Redesigning a minibinder against a MoaD/ThiS family protein

The target is a MoaD/ThiS family protein from Saprospiraceae. All structures and binding effects described here are computed by models; none is an experimental result.

Target sequence: MITIFIPTPLRRFTSDKSSVIVAARNVTEAIRQLITSHPSLSPYIYDESELIRKHVRIYLGEEDIREKQGTDTLLKDGDELSIIPAIAGGSGLVN

Starting binder sequence: SLAELIRKLENLPRNYLETMKFLPDVAAFVVAIYERAAAKKIAAGGKQTVAEVLAEAERKKQAARREYQGKREEQKRFYEGKYRQRIEDYLA

The predicted pose of the binder on its target:
């Protein structure tokens, strides 16, 4: 089981929960499970092609997954993901 | 009129308002990533001493705080220029 931490600006889309638990073997699957359970998050995480938005950052533990295998990064039981929405560099939280 | 100015300011772009509102919360969220990582390292009892773990975490937290402070100033400059012109047009 994987814990996905949700920052304050997105919690209105996860029933005010600070985290969501999913069963997943990689980051792609974890995000898919998250969006399946909370579809209103989709515009803030995915672009039109259902790829992770360029300026959204995802951490596995304290490491940015772009420094690993990106969304193909493998997950093990007890791993923690953190999603940081695109609110910097002039983009902000976009819908 | 003053009422019209207030109405124009209330129509500020959504992403500016959300950026300025949520940047401190996002900064705190990133700081918490490093705090949780430090707590897990201490609980696991790895090769690093507690002092080494905390010093590393503090450096990462301070770097994150500086990064988001910089993003806040960048956003402020960007939107102040944009809205200054709209206010000047209104007052002309």
């Amino acid at each position: 089981m994987i814990t996905i931490f949700i920052p304050t600006p997105l919690r209105r889309f996860t029933s005010d929960k600070s985290s969501v638990i999913v069963a997943a073997r990689n980051v792609t699957e974890a995000i898919r499970q998250l969006i399946t359970s909370h579809p209103s998050l989709s515009p803030y995480i995915y672009d039109e092609s259902e790829l992770i938005r360029k300026h959204v950052r995802i951490y596995l533990g304290e490491e940015d997954i772009r420094e690993k295998q990106g969304t193909d990064t493998l997950l093990k039981d007890g791993d923690e993901l953190s999603i940081i929405p695109a609110i910097a560099g002039g983009s902000g939280l976009v819908n | 009129s003053l009422a019209e100015l207030i109405r124009k300011l209330e129509n500020l772009p959504r992403n500016y308002l959300e950026t300025m509102k949520f940047l401190p919360d996002v900064a705190a969220f990133v700081v918490a990533i490093y705090e949780r990582a430090a707590a897990k390292k201490i609980a696991a009892g790895g090769k690093q001493t507690v002092a080494e773990v905390l010093a590393e975490a503090e450096r990462k937290k301070q770097a994150a705080r500086r990064e988001y402070q910089g993003k806040r100033e960048e956003q402020k400059r960007f939107y102040e220029g944009k809205y200054r012109q709209r206010i000047e047009d209104y007052l002309a």

Trial 1. The starting design is the best design so far, and the mutations are F29W/I33V/Y79R. On binder helix 1, Phe29 packs against target Phe5, Ile6, Pro7, Ser82 and Ile84, and Ile33 against Tyr59, Glu62 and Ser82. Tyr79, on helix 2, only grazes Gly90. According to the prediction, F29W/I33V/Y79R makes the binder far worse at holding the target. The model settles on no reliable placement, so there are no new contacts to read. A bulkier Trp and a smaller Val may both fit poorly here, but the trial cannot separate them.

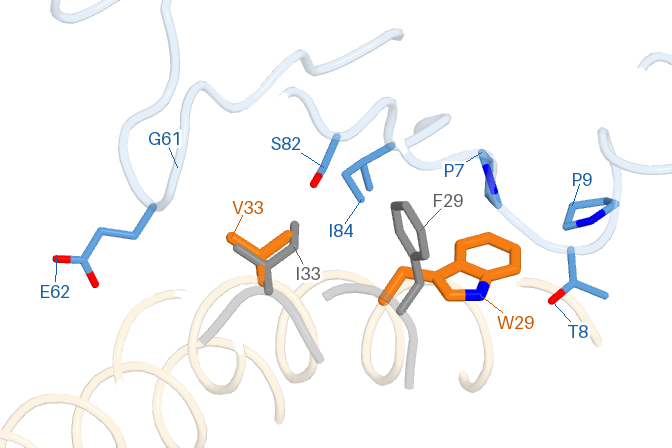
F29W and I33V near target residues Pro7, Glu62, Ser82 and Ile84, with the old side chains in gray, the new ones in orange and the target's residues in blue. Throughout, dashed lines are the polar contacts of just the one model drawn; a bond that most other predictions lack is treated as absent in the text.

Trial 2. The starting design remains the base for I33S/K40R/K41H, all on helix 1. Ile33 packs on target Tyr59, Glu62 and Ser82, while Lys40 and Lys41 form salt bridges with Glu80 and Glu62. Model output for I33S/K40R/K41H: severely impaired binding to the target. Again no dependable pose emerges. I33S replaces a greasy side chain with a small polar one, which probably costs hydrophobic contact, though the two lysine changes may contribute.

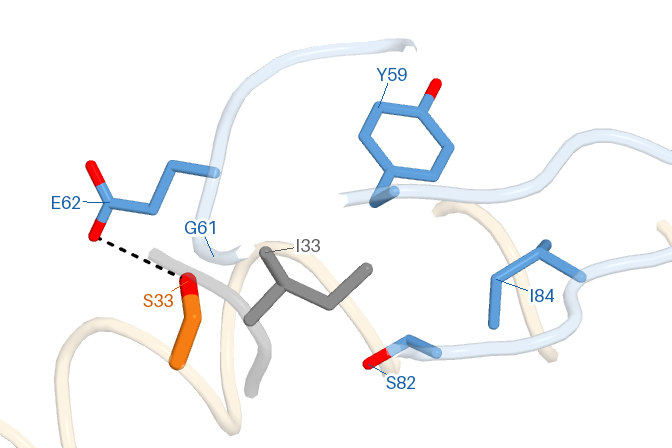
I33S beside target residues Tyr59, Glu62, Ser82 and Ile84.

Trial 3. Still from the starting design, the mutations are I33L/R36S. Ile33 has the contacts just described; Arg36, one turn further along helix 1, packs on target Phe5 and hydrogen-bonds to Ser82. For the binder in complex with the target, the I33L/R36S variant is predicted to be a strongly affinity-reducing change. The model gives no trustworthy contacts. Serine is too short to replace Arg36's reach and lacks its charge, a plausible part of the loss, but I33L is not tested alone.

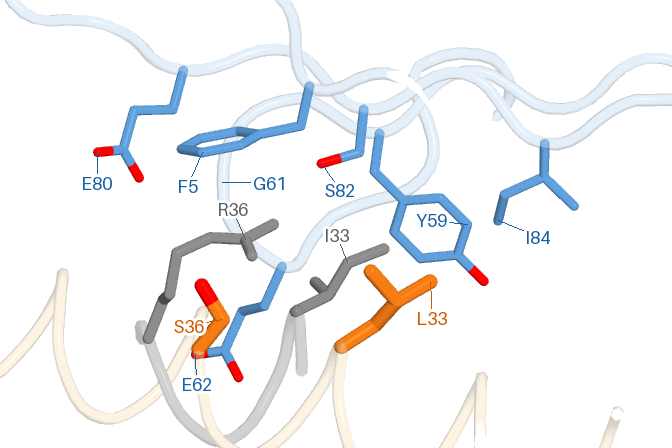
I33L and R36S, laid onto the earlier design's pose, near target residues Phe5, Tyr59, Glu62 and Ser82.

Trial 4. The starting design now receives F29W/Q75L. Phe29 packs on five target residues, from Phe5 to Ile84; Gln75, on helix 2, lightly touches Ala88, Gly89 and Gly90. According to the prediction, F29W/Q75L makes the binder far worse at holding the target. This time the contacts can be read: Trp29 keeps only Pro7, while Leu75 gains Ala88 and Leu93. Phe22 loses Leu93, and Lys40 loses its salt bridge with Glu80. Trp is probably too large for the space Phe29 fills, and the gains at Leu75 do not make up for it.

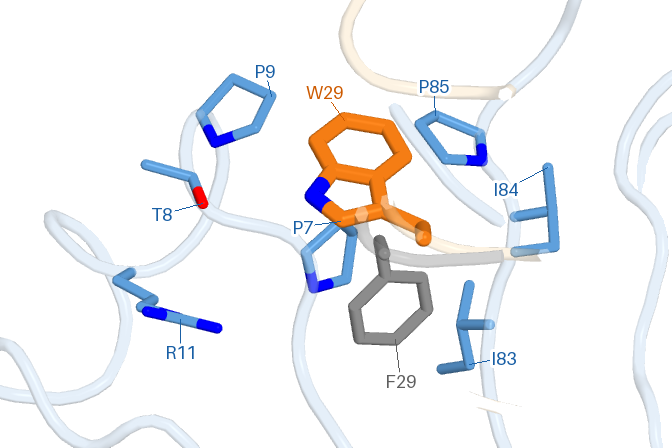
F29W near target residues Pro7, Thr8, Pro9 and Ile84.

Trial 5. The starting design is still the base, and the mutations are E18V/K60S. Glu18, on helix 1, just reaches target Leu93; Lys60, on helix 2, forms a salt bridge with Glu62. Model output for E18V/K60S: severely impaired binding to the target. No stable placement is found. Serine carries no charge to pair with Glu62, which may explain much of the drop, although E18V cannot be excluded.

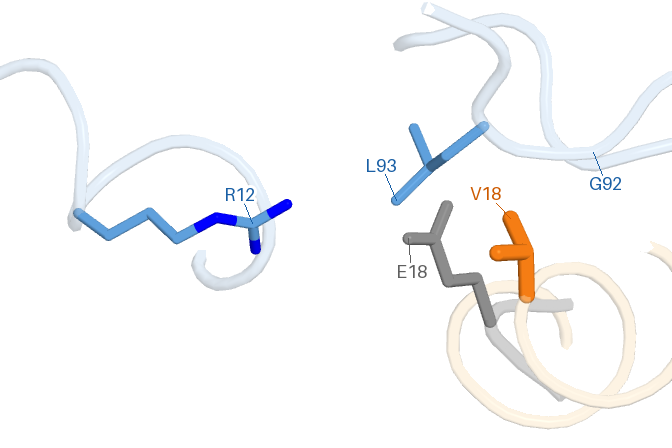
E18V, laid onto the earlier design's pose, near target residues Arg12, Gly92 and Leu93.

Trial 6. Two charge-conserving mutations, R36K/K60R, are made in the starting design. Arg36 packs on target Phe5 and hydrogen-bonds to Ser82; Lys60 pairs with Glu62. For the binder in complex with the target, the R36K/K60R variant is predicted to be an affinity-reducing change. Arg60 keeps the salt bridge with Glu62, and Tyr34 gains a hydrogen bond to Tyr59. Lys36 now pairs with Glu80 but loses Phe5 and Ser82. Positive charge alone therefore seems not to replace everything Arg36 does.

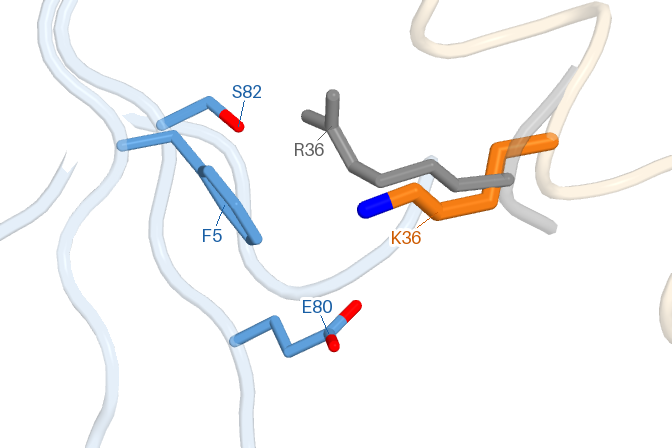
R36K near target residues Phe5, Glu80 and Ser82.

Trial 7. The starting design takes T19M/I33M, both on helix 1. Thr19 brushes target Ile87 and Gly92, and Ile33 packs on Tyr59, Glu62 and Ser82. According to the prediction, T19M/I33M makes the binder no better or worse at holding the target. Met19 reaches Ala88 and Gly89, and Gln75 gains a hydrogen bond to the backbone of Gly89. Met33 keeps Tyr59 and Ser82 but not Glu62, and Lys40 loses Glu80. Met is hydrophobic and similar in size to Ile, which may be why position 33 tolerates it. The pair is not carried forward.

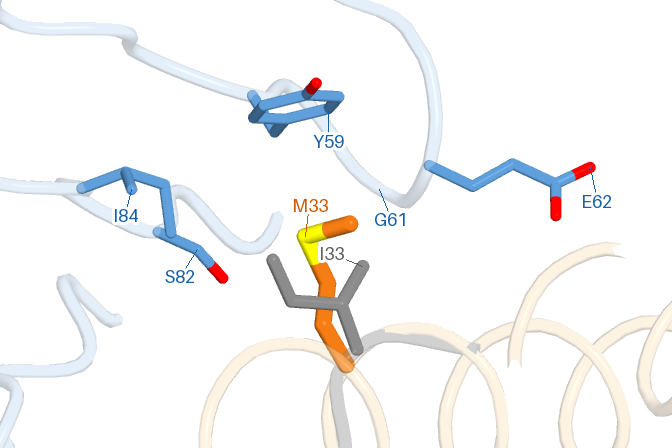
I33M near target residues Tyr59, Glu62, Ser82 and Ile84.

Trial 8. The starting design is still the reference for F29L/I33Q. These helix 1 residues supply much of the hydrophobic contact with the target's Phe5, Ile6, Pro7, Tyr59 and Ile84. Model output for F29L/I33Q: severely impaired binding to the target. The pose is too uncertain to interpret. Leu29 gives up an aromatic ring and Gln33 puts a polar group where Ile sat; either could be responsible.

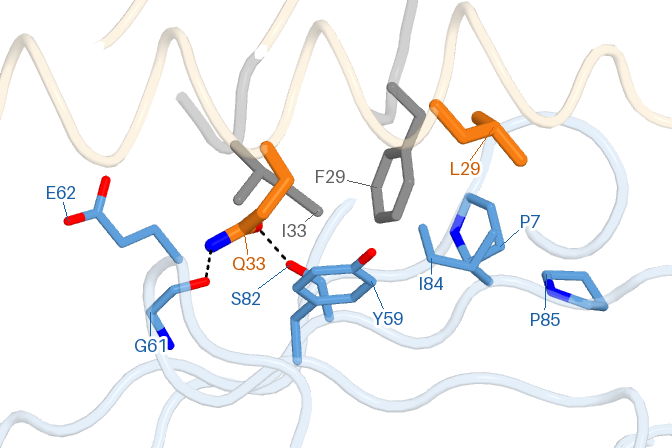
F29L and I33Q near target residues Pro7, Tyr59, Glu62 and Ile84.

Trial 9. The mutations V26K/K60I/E67L go into the starting design. On helix 1, Val26 makes slight contact with target Pro9, Ile84 and Ile87. On helix 2, Lys60 pairs with Glu62 and Glu67 with Arg57. For the binder in complex with the target, the V26K/K60I/E67L variant is predicted to be a strongly affinity-reducing change. There is no reliable pose. Two salt-bridging side chains become uncharged and a charge is placed near hydrophobic residues, so several causes are possible.

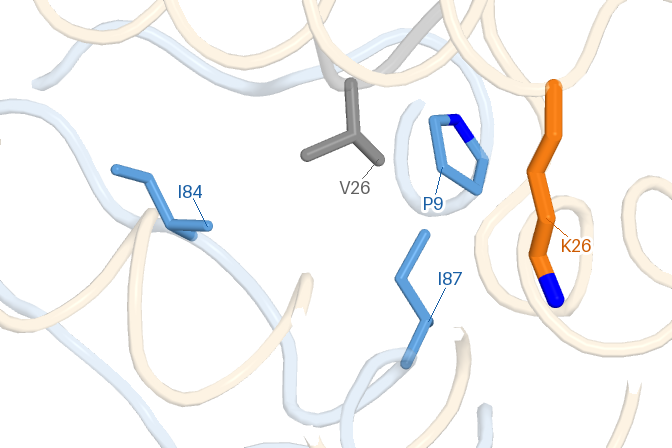
V26K, laid onto the earlier design's pose, near target residues Pro9, Ile84 and Ile87.

Trial 10. Next, F22Y/R36M is made in the starting design. Phe22, on helix 1, packs on target Pro9 and Leu93; Arg36 packs on Phe5 and hydrogen-bonds to Ser82. According to the prediction, F22Y/R36M makes the binder far worse at holding the target. The model again offers no firm placement. Met36 lacks the charge and hydrogen-bonding groups of Arg, a likely contributor, while the effect of the added hydroxyl at position 22 stays unresolved.

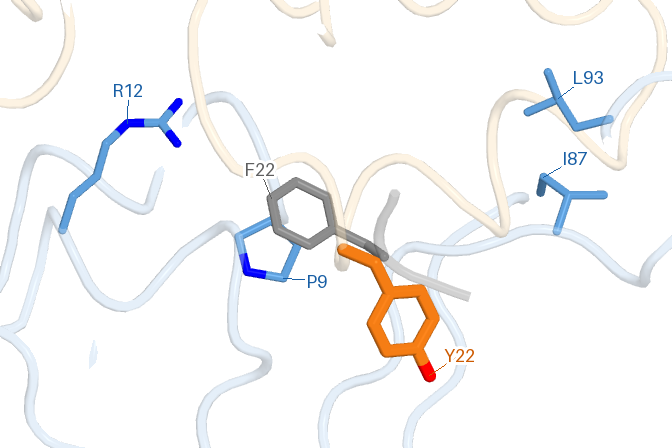
F22Y near target residues Pro9, Ile87 and Leu93.

Trial 11. The starting design is the base for D25Q/F29H, both on helix 1. Asp25 packs on target Thr8, and Phe29 on Phe5, Ile6, Pro7, Ser82 and Ile84. Model output for D25Q/F29H: improved binding to the target. Gln25 packs on Thr8 and Pro9. His29 keeps Phe5, Ile6 and Pro7 and adds a hydrogen bond to the backbone of Ile83. Val26 gains Pro85, Ile33 gains Ile84, and Arg36 gains a salt bridge with Glu80. His is a smaller, polar aromatic, which may let it combine packing with hydrogen bonding. Both mutations are kept, and this becomes the best design so far.

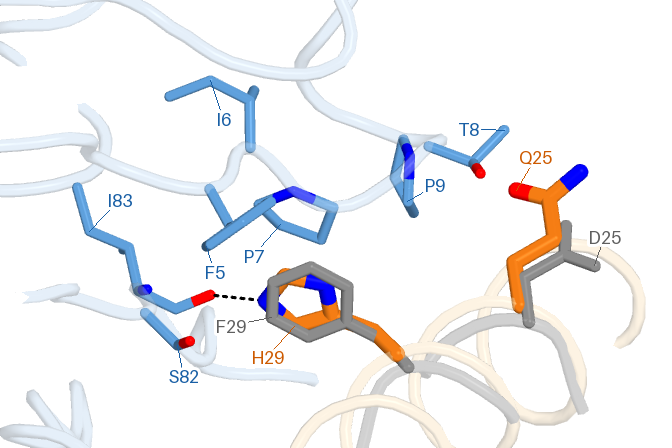
F29H and D25Q near target residues Phe5, Pro7, Thr8, Pro9 and Ile83.

Trial 12. The new best design receives N15Y/R36V. Asn15, near the start of helix 1, lightly touches target Gly90 and Gly92. Arg36 now packs on Phe5, pairs with Glu80 and hydrogen-bonds to Ser82. For the binder in complex with the target, the N15Y/R36V variant is predicted to be a strongly affinity-reducing change. The pose is unreliable. Val cannot form either the salt bridge or the hydrogen bond, a plausible reason, though N15Y may also matter.

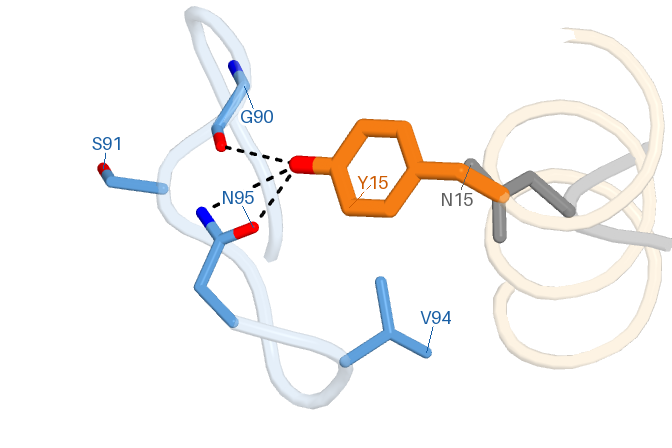
N15Y near target residues Gly90, Ser91, Val94 and Asn95.

Trial 13. Three helix 2 mutations, Q75K/F78L/K82Y, are made in the best design so far, the one from Trial 11. Gln75 hydrogen-bonds to the backbone of target Gly90, Phe78 grazes Gly89 and Gly90, and Lys82 has no steady contact. According to the prediction, Q75K/F78L/K82Y makes the binder no better or worse at holding the target. Lys75 only lightly touches Ala88 and Gly89, and neither Leu78 nor Tyr82 makes steady contact. These positions appear to contribute little. The mutations are not carried forward.

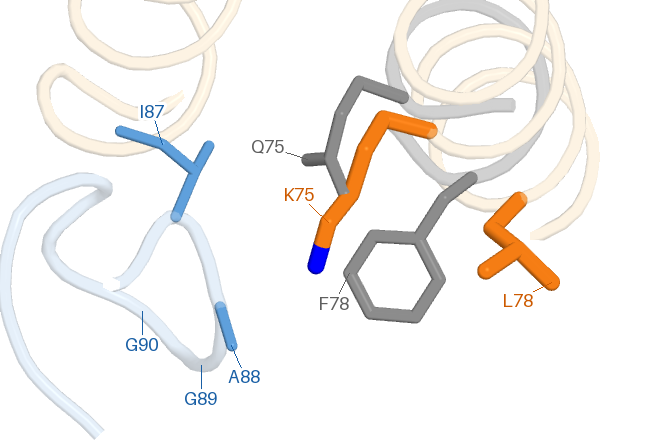
Q75K and F78L near target residues Ile87, Ala88, Gly89 and Gly90.

Trial 14. The Trial 11 design is also the base for N15Q/Y34I/R36V. Tyr34, on helix 1, packs on target Glu62; Asn15 and Arg36 have the contacts given in Trial 12. Model output for N15Q/Y34I/R36V: severely impaired binding to the target. No pose can be trusted. Losing Arg36's charge is again a reasonable suspect, but Y34I also removes an aromatic ring, and the trial does not separate them.

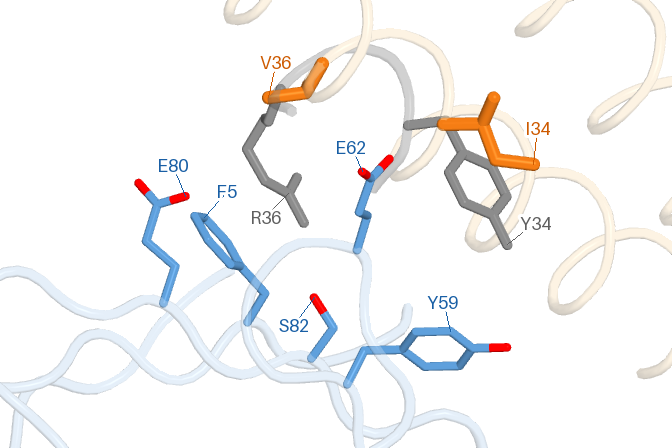
R36V and Y34I near target residues Phe5, Tyr59, Glu62, Glu80 and Ser82.

Trial 15. T19D/V30A is made on helix 1 of the Trial 11 design. Thr19 now hydrogen-bonds to the backbone of target Gly92, and Val30 packs on Ile84. For the binder in complex with the target, the T19D/V30A variant is predicted to be an affinity-reducing change. Asp19 only skims Ala88, Ala30 hardly reaches Ile84, and Arg36 loses its salt bridge with Glu80. Ala's smaller side chain probably gives up hydrophobic contact, while Asp19's share is unclear.

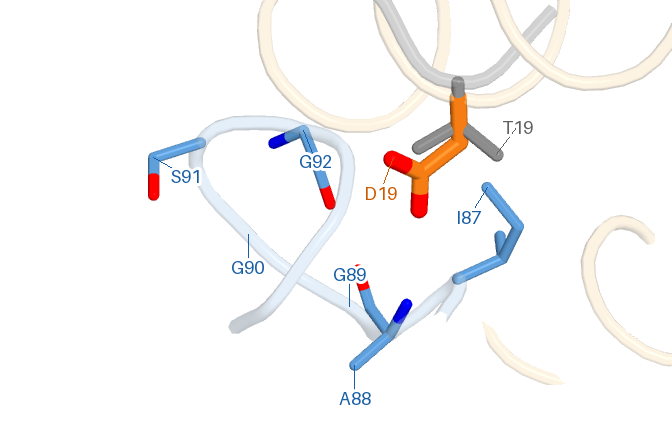
T19D near target residues Ile87, Ala88, Gly89 and Gly92.

Trial 16. V26L/K60I starts from the Trial 11 design, in which Val26 packs on target Pro85 and Ile87 and Lys60 pairs with Glu62. According to the prediction, V26L/K60I makes the binder far worse at holding the target. The model finds no dependable pose. Uncharged Ile60 cannot pair with Glu62, which likely hurts, though the larger Leu26 may be a poor fit as well.

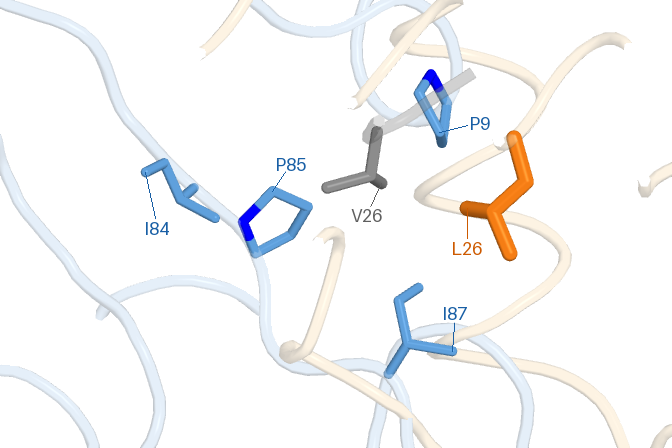
V26L, laid onto the earlier design's pose, near target residues Pro9, Ile84, Pro85 and Ile87.

Trial 17. P13K/T19I/F78L is made in the Trial 11 design. Pro13, on helix 1, has no steady target contact; Thr19 hydrogen-bonds to the backbone of Gly92; Phe78, on helix 2, grazes Gly89 and Gly90. Model output for P13K/T19I/F78L: improved binding to the target. Yet none of the three new residues holds a steady contact, and Arg36 loses its salt bridge with Glu80. The contacts do not explain this gain. All three mutations join D25Q/F29H in the new best design so far.

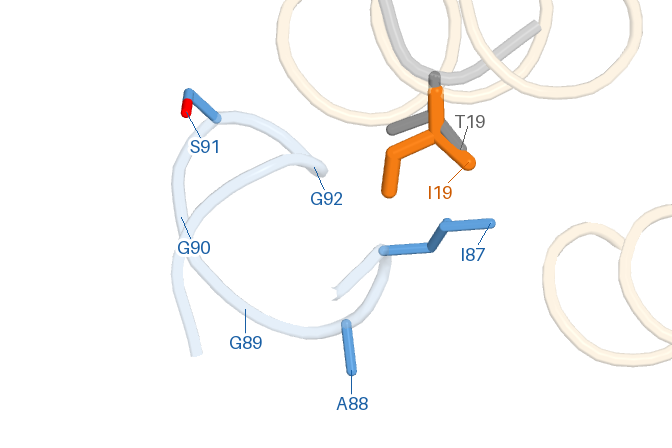
T19I near target residues Ile87, Ala88, Gly89 and Gly92.

Trial 18. The Trial 17 design is now the base, and the mutations are F22D/Q75K. Phe22 packs on target Pro9 and Leu93, while Gln75 has no steady contact. For the binder in complex with the target, the F22D/Q75K variant is predicted to be a strongly affinity-reducing change. Asp22 packs on Ala88 and hydrogen-bonds to its backbone, Lys75 grazes Leu93, Ile19 gains Ile87 and Lys82 gains Leu93, but Tyr68 loses Ile87. A charged Asp is probably a poor substitute for Phe beside Pro9 and Leu93.

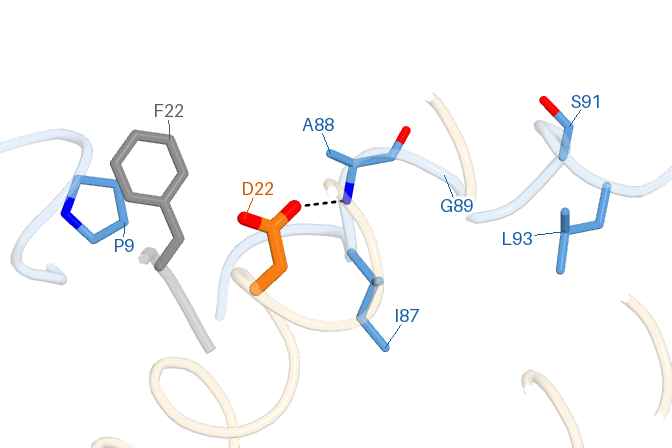
F22D near target residues Pro9, Ile87, Ala88 and Leu93.

Trial 19. Y34F/Q75K/K82Y is also made in the Trial 17 design. Tyr34 packs on target Glu62; Gln75 and Lys82 have no steady contact. According to the prediction, Y34F/Q75K/K82Y makes the binder no better or worse at holding the target. Phe34 still packs on Glu62, Lys75 lightly touches residues Ile87 to Gly90, and Tyr82 touches nothing steadily. The hydroxyl of Tyr34 therefore seems dispensable. The mutations are not carried forward.

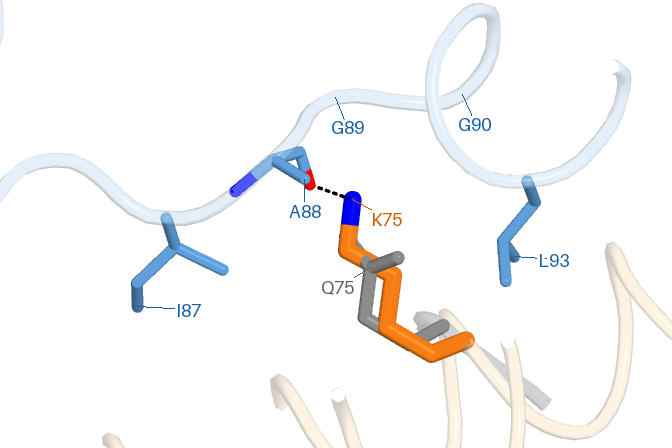
Q75K near target residues Ile87, Ala88, Gly89, Gly90 and Leu93.

The best design overall is the one from Trial 17, carrying P13K/T19I/D25Q/F29H/F78L. It is predicted to hold the target far better than the starting design does.

Final binder sequence: SLAELIRKLENLKRNYLEIMKFLPQVAAHVVAIYERAAAKKIAAGGKQTVAEVLAEAERKKQAARREYQGKREEQKRLYEGKYRQRIEDYLA

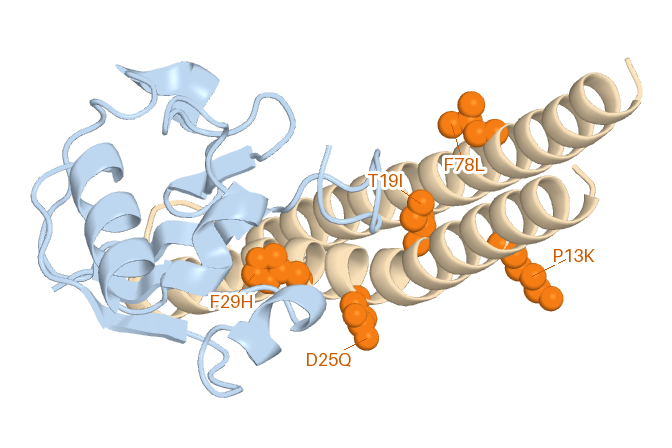
The whole final complex, with the target in pale blue, the binder in pale orange and the side chains that differ from the start as orange spheres.

What this target wants from a binder, as far as the predictions go, is a helix 1 that combines hydrophobic packing with well-placed polar groups. Position 22 favors Phe against target Pro9 and Leu93; Asp looks costly, since Q75K, its partner, appears in two neutral trials, whereas Tyr was tested only alongside R36M. Position 29 favors His near Phe5, Ile6 and Pro7, although its gain came together with D25Q; Trp and Leu appear only in losing combinations. Position 33 favors a hydrophobic side chain, Ile or possibly Met, near Tyr59 and Ser82. Val26 and Val30 are best left alone, though their replacements were never isolated.

Charge matters too. Arg36 is the safest choice beside Phe5, Glu80 and Ser82: Ser, Met and Val all accompany large predicted losses, and Lys a smaller one. Position 60 favors a positive side chain facing Glu62, since every combination with an uncharged residue there fares far worse. Lys40, Lys41 and Glu67 also form salt bridges that are sensible to keep, though the evidence for them is less direct. By contrast, positions 75 and 82 tolerate change in the combinations with neutral outcomes, and position 34 accepts Phe. The predictions favor avoiding oversized or polar replacements in the hydrophobic patch and uncharged ones opposite the target's acidic residues. The benefit of P13K/T19I/F78L belongs to the set, and its cause remains open.